Scientist: The target is a putative N-acetyltransferase from unclassified Methanothrix: MTPCSREFSVRQARLSDLPSLMEIEAQCFPEETAFPQGMFVFLIRNARTLVAFKHTGELAGFIIGYPSGRTGIIYTLDVAPIFRRRGLATLLLSSLEVELGRCGARRFRLEAARDDPVARHLYRQAGYVEKEALRDYYGPGRWAVRMWKEALP

The starting nanobody, numbered sequentially rather than by an antibody scheme, is: QVQLVETGGGLVQPGGSLRLSCTASGFSIDDYIMNWVRQAPGKGLEWLSGIIPEFGFIYYADSVKGRFTISRDNAKNTLYLQMNSLQPDDTAVYFCAKQAPYRASLWGTGTEVIWGQGTQVTVSS

The two are predicted to dock like this:
Amino acid sequence: MTPCSREFSVRQARLSDLPSLMEIEAQCFPEETAFPQGMFVFLIRNARTLVAFKHTGELAGFIIGYPSGRTGIIYTLDVAPIFRRRGLATLLLSSLEVELGRCGARRFRLEAARDDPVARHLYRQAGYVEKEALRDYYGPGRWAVRMWKEALP
Amino acid sequence: QVQLVETGGGLVQPGGSLRLSCTASGFSIDDYIMNWVRQAPGKGLEWLSGIIPEFGFIYYADSVKGRFTISRDNAKNTLYLQMNSLQPDDTAVYFCAKQAPYRASLWGTGTEVIWGQGTQVTVSS
Repeated sequence: MTPCSREFSVRQARLSDLPSLMEIEAQCFPEETAFPQGMFVFLIRNARTLVAFKHTGELAGFIIGYPSGRTGIIYTLDVAPIFRRRGLATLLLSSLEVELGRCGARRFRLEAARDDPVARHLYRQAGYVEKEALRDYYGPGRWAVRMWKEALP
Repeated sequence: QVQLVETGGGLVQPGGSLRLSCTASGFSIDDYIMNWVRQAPGKGLEWLSGIIPEFGFIYYADSVKGRFTISRDNAKNTLYLQMNSLQPDDTAVYFCAKQAPYRASLWGTGTEVIWGQGTQVTVSS
């Protein structure tokens, strides 16, 4: 029997996902940097928040973006540690780009830590190009790179 | 060069009001998520309110909703927290926190919240 090649599915987040989103966030960010509950409630309701889940029902990651005019902006991309290195980040990113494109985005923008070669490689492989450096964006000495990708027609 | 300075804390009776200010230097507050966070003695951090850029969205923790009002004056690069109907369990050190709104890094790498020194609020008879 060939194993199922589609282990994960993607859908819009719901408010009932809030405990799972906060648990994933806490696994990805320390308490002092994690987004608080009130922010997640707002983002679920008003942004494009997508979740990835296993066929068993467990949530494995999420991505948040927003169409700002013709630019789709990625807020954050979280993958729970036990589900990393399985293509989830790529699946979530491509799914969000489709959703933002439906909302009128003609290009996509994101910011990643300059000292995060794993994330920068992920986004370069997804067709993003580094265009700007943002001094001290994440703290003193902690620069970001701003990356851009043109949406497909 | 990035600095956040909180002022306006003090001693107040139950039912009273205080207004906290947070003056920022080295960056523009309208480019970042700006938050008020408190820490009561022996407790963890409680994120009270914040302003998210681009949308102008304001969130409040349930514990302060209806009593606290966050606002900002971009010309003065200053964030405010108006606190009304204060109770003894509002006693804490109150911090202003700067947070980057866009963080496509996968897990905490390269992100940091910048904190002020805090200002003490004490609600006591």

Colleague: All structures and outcomes here are computed predictions, untested by experiment.

Scientist: The first trial swaps binder Thr111, which rests against target Tyr138. What does T111I do?

Colleague: It is predicted to strengthen binding and becomes the reference, the design that subsequent swaps build on and are compared with. Ile111 still meets Tyr138, and a larger nonpolar side chain probably suits that ring better.

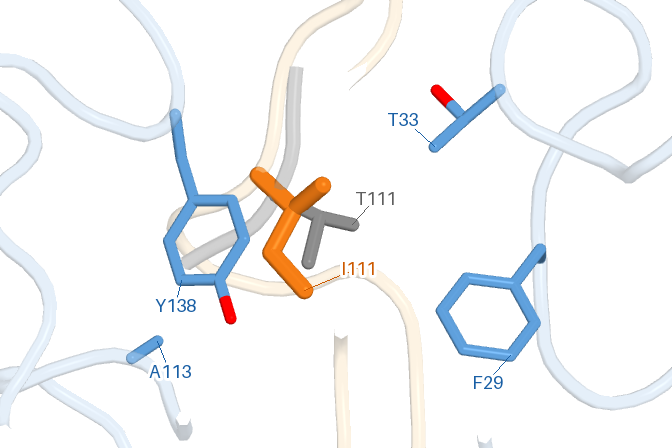
T111I near target Phe29, Thr33 and Tyr138, with the old side chain gray, the new one orange and target residues blue. In every panel, a dashed line is a polar contact in that particular model; the text follows the consensus of the predictions, so the two can differ.

Scientist: What about A100D+Y102R+I111R, in the binder's CDR3 loop? Ala100 touches target Tyr137 and Tyr138, Tyr102 lies against Ile73, Tyr75 and Glu111, and Ile111 meets Tyr138.

Colleague: Binding is predicted to weaken greatly. Arg102 pairs with target Glu111 but sits near the like charges of Arg109 and Arg146. Asp100 puts charge against the two tyrosines, and Arg111 trades target Tyr138 for Phe29. Any of these could contribute.

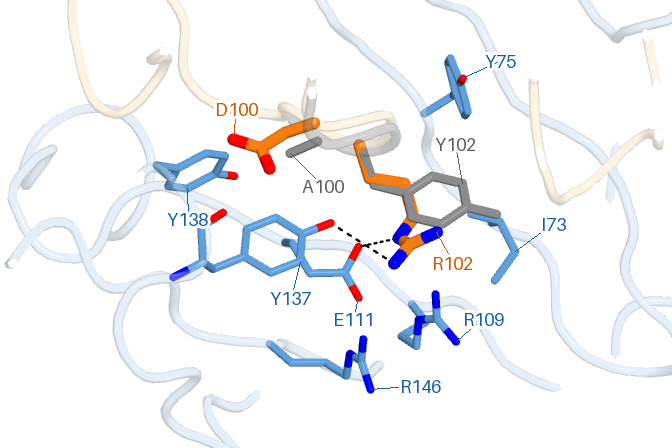
Y102R and A100D with target Arg109, Glu111, Tyr137, Tyr138 and Arg146.

Scientist: And R103T+I114T? Binder Arg103 forms a salt bridge with target Glu25 and contacts Phe29, Phe35 and Tyr138, while Ile114 touches Gly139.

Colleague: The pair is predicted to weaken binding. Thr103 keeps its backbone hydrogen bonds but loses Glu25 and both phenylalanines, and Thr114 only grazes the target. The loss of arginine's reach and charge is a plausible cause.

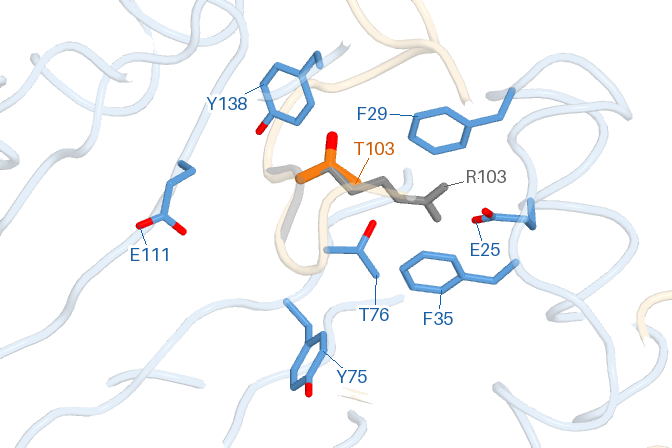
R103T with target Glu25, Phe29, Phe35 and Thr76.

Scientist: How does F55P+G110E fare? Binder Phe55, in CDR2, leans on target Tyr66 and Tyr75, and Gly110 hardly reaches Tyr138 and Arg142.

Colleague: It is predicted to strengthen binding greatly, and both swaps join the reference. Pro55 keeps only Tyr66, while Glu110 forms a salt bridge with Arg142. The charge pair may help, as may a stiffer loop, but their shares can't be separated.

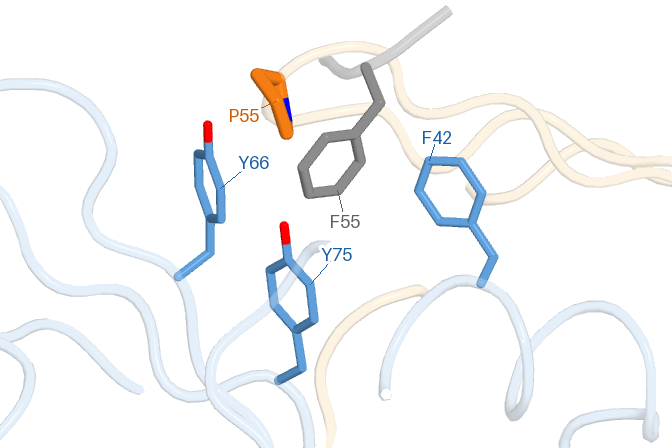
F55P with target Phe42, Tyr66 and Tyr75.

Scientist: Binder Trp107 lies against target Arg84. What happens with W107N?

Colleague: Predicted binding is essentially unchanged, so tryptophan stays. Asn107 hydrogen-bonds to Arg84 and, through its backbone, to target Asp116, perhaps offsetting the lost packing.

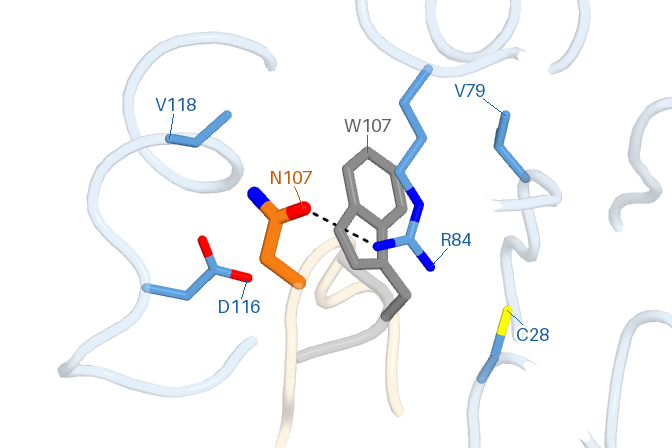
W107N with target Arg84 and Asp116.

Scientist: And W107Y, at that same Arg84 contact?

Colleague: Again the prediction is about level, and the reference holds. Tyr107 reaches target Arg84, Arg85 and Val118 without clear benefit, suggesting a tolerant position.

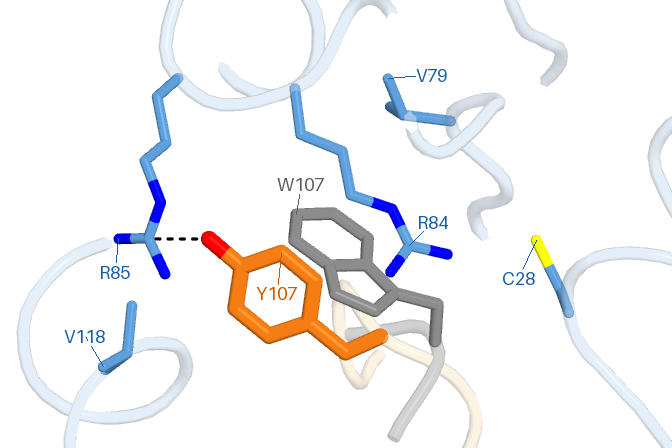
W107Y with target Arg84, Arg85 and Val118.

Scientist: Next is F57P+W107S+E110G. Binder Phe57 touches target Phe42, Asn46 and Tyr66, Trp107 meets Arg84, and Glu110 pairs with Arg142.

Colleague: Together they are predicted to weaken binding sharply. Pro57 retains only Phe42, Ser107 makes little contact, and Gly110 loses the salt bridge. Shrinking three side chains probably removes too much at once.

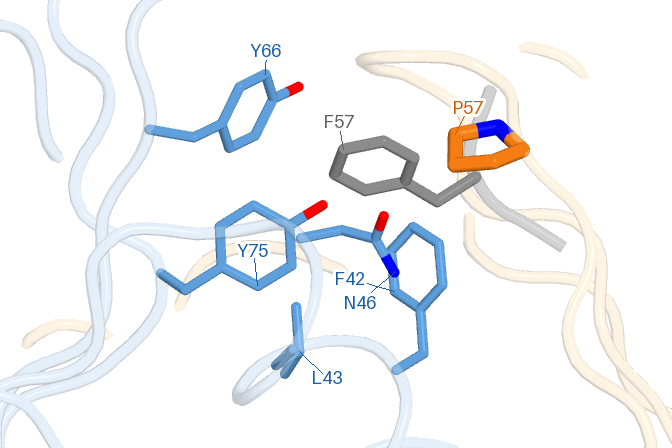
F57P with target Phe42, Asn46 and Tyr66.

Scientist: What of P55W+S105W? Binder Pro55 sits on target Tyr66, and Ser105 hydrogen-bonds to the backbone of Ala113.

Colleague: A large weakening of binding is predicted. Trp55 touches target Tyr66 and Ser68. Trp105 loses the hydrogen bond and enters a hydrophobic patch including target Leu77, Leu122 and Tyr123. The added contacts don't explain the result, though the bulk may strain the loops.

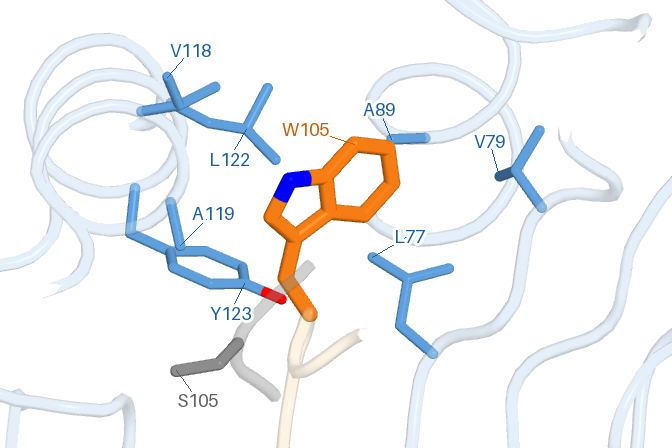
S105W with target Leu77, Val79, Leu122 and Tyr123.

Scientist: And R103W+S105K+E112W? Binder Arg103 pairs with target Glu25, while Ser105 and Glu112 bond to the backbones of target Ala113 and Tyr138.

Colleague: These are predicted to weaken binding greatly. Trp103 keeps the aromatic contacts but loses the salt bridge, and Lys105 trades its hydrogen bond for contact with target Phe29. Trp112 keeps its backbone bond and adds target Gly139 and Pro140. Extra packing apparently can't replace the polar links.

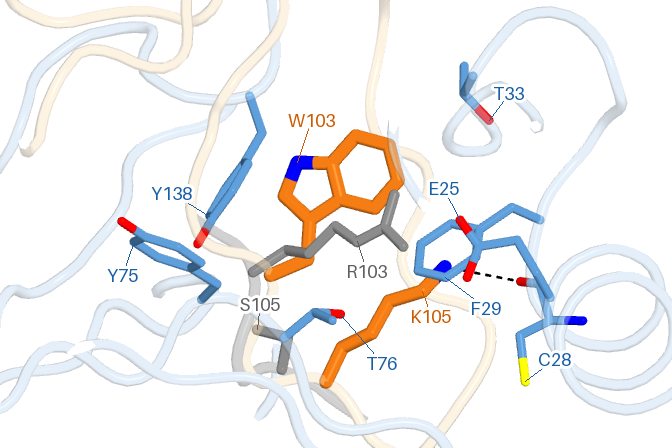
R103W and S105K with target Glu25, Phe29 and Tyr138.

Scientist: How about I33L+Y102F+W107Y? Binder Ile33 touches target Phe35 and Met39, Tyr102 meets Ile73, Tyr75 and Glu111, and Trp107 meets Arg84.

Colleague: This set is predicted to strengthen binding, and all three enter the reference. Leu33 keeps both partners, Phe102 lets go of Ile73, and Tyr107 adds target Val118. Since W107Y alone is neutral, a subtler fit at 33 or 102 may be responsible, but the contacts give no clear reason.

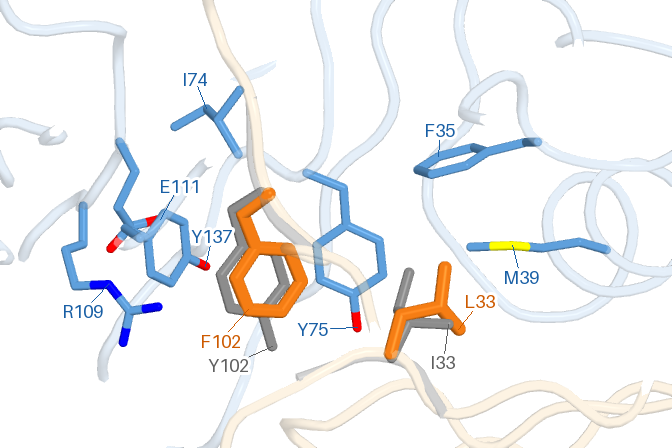
Y102F and I33L with target Phe35, Met39, Tyr75 and Glu111.

Scientist: What does Y59N+S105P+V113A do? Binder Tyr59 spans target Pro36, Gly38, Met39 and Phe42, Ser105 bonds to Ala113, and Val113 touches Glu32 and Thr33.

Colleague: Binding is predicted to weaken. Asn59 keeps only Phe42, and Ala113 of the binder only Glu32. Pro105 touches target Phe29 but has no hydroxyl to offer. Either the thinner packing or the missing hydrogen bond could matter.

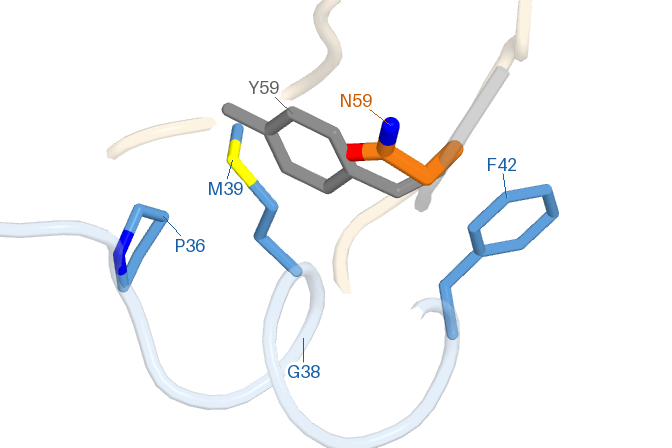
Y59N with target Pro36, Gly38, Met39 and Phe42.

Scientist: And L33E+G108F? Binder Leu33 rests on target Phe35 and Met39, and Gly108 just brushes Cys28 and Phe29.

Colleague: That is predicted to weaken binding. Phe108 now presses on Phe29, but Glu33 makes scant contact. A carboxylate probably suits that greasy patch poorly, and replacing glycine may also constrain the loop.

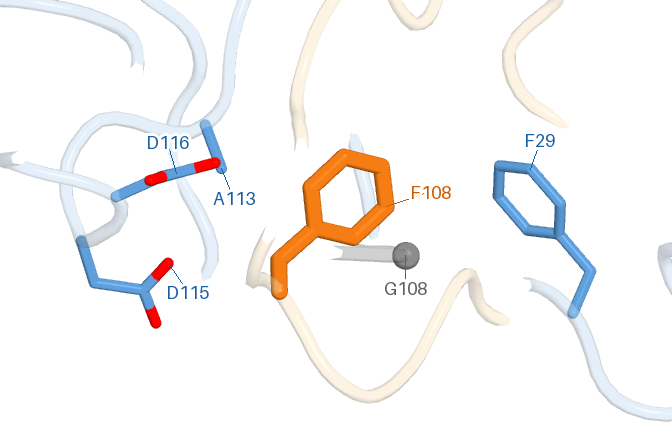
G108F with target Phe29 and Asp116, the old binder overlaid on the new pose.

Scientist: Then A100L+G108Y? Binder Ala100 sits against target Tyr137 and Tyr138, with Gly108 still skimming Cys28 and Phe29.

Colleague: Weaker binding is predicted. Leu100 keeps both tyrosines and Tyr108 reaches target Pro30, but binder Tyr32 and Pro101 lose Tyr137. The larger residues may displace their neighbors.

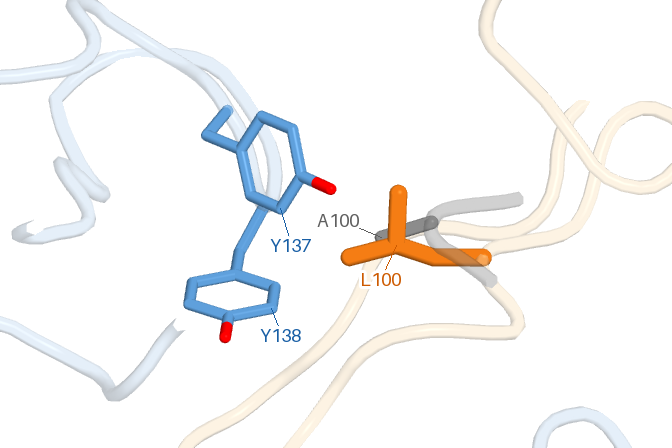
A100L with target Tyr137 and Tyr138.

Scientist: What about F57H+R103Q? Binder Phe57 touches target Phe42 and Tyr66, and Arg103 pairs with Glu25 beside Phe29 and Phe35.

Colleague: The swaps are predicted to weaken binding. His57 keeps both partners, whereas Gln103 holds its backbone bonds but loses Glu25 and Phe35. That points to the arginine again, though histidine's polarity may contribute.

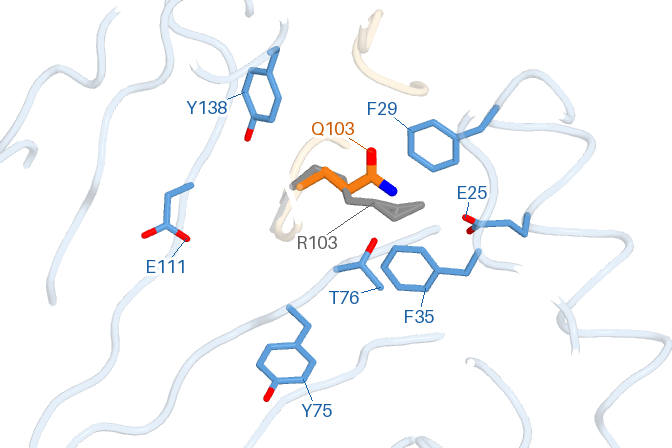
R103Q with target Glu25, Phe29 and Phe35.

Scientist: And Y59P, where binder Tyr59 covers target Pro36, Gly38, Met39 and Phe42?

Colleague: Predicted binding stays about the same, so the reference stands. Pro59 keeps Met39 and Phe42, and binder Trp47 picks up Gly38 and Met39, perhaps compensating. This hints that the earlier loss with Y59N owes more to its companion swaps.

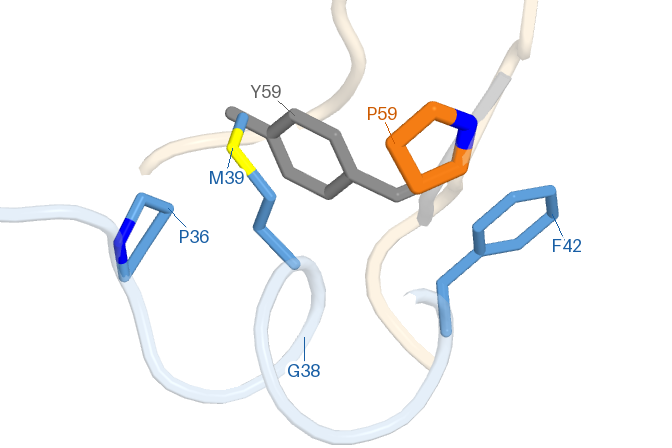
Y59P with target Pro36, Gly38, Met39 and Phe42.

Scientist: Which design comes out best overall?

Colleague: The one carrying I33L+F55P+Y102F+W107Y+G110E+T111I, predicted to bind far more strongly than the start: QVQLVETGGGLVQPGGSLRLSCTASGFSIDDYLMNWVRQAPGKGLEWLSGIIPEPGFIYYADSVKGRFTISRDNAKNTLYLQMNSLQPDDTAVYFCAKQAPFRASLYGTEIEVIWGQGTQVTVSS

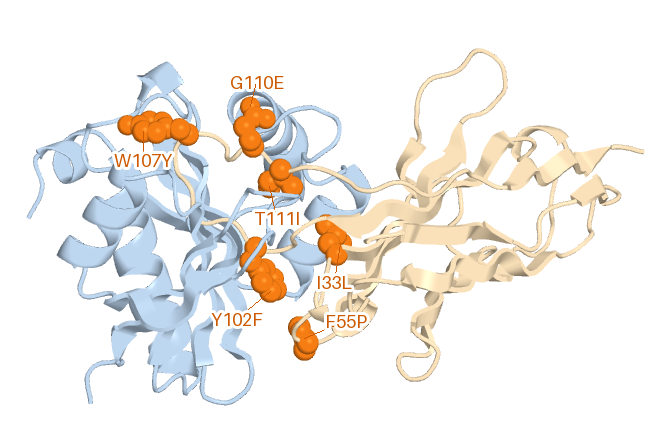
The final complex, with the target pale blue, the binder pale orange and side chains that differ from the start as orange spheres.

Scientist: So what does this target want from a binder?

Colleague: The predictions favor a CDR3 that hydrogen-bonds to the target's backbone at Tyr75, Glu111 and Tyr138, with binder Arg103 reaching target Glu25 and a small Ser105 bonding to target Ala113. They favor nonpolar side chains at binder 33, 57, 102 and 111, facing target Phe35, Phe42, Tyr75 and Tyr138 respectively, though only Ile111's benefit is isolated. Proline at binder 55 is favored together with glutamate at 110, although in the final model binder Glu112 makes the salt bridge to target Arg142. Binder positions 59 and 107 look forgiving.

Judging from combined swaps, the predictions disfavor replacing binder Arg103 or Ser105, putting charge at 33, 100, 102 or 111, and adding bulk at 100 or 108, even when it brings new contacts.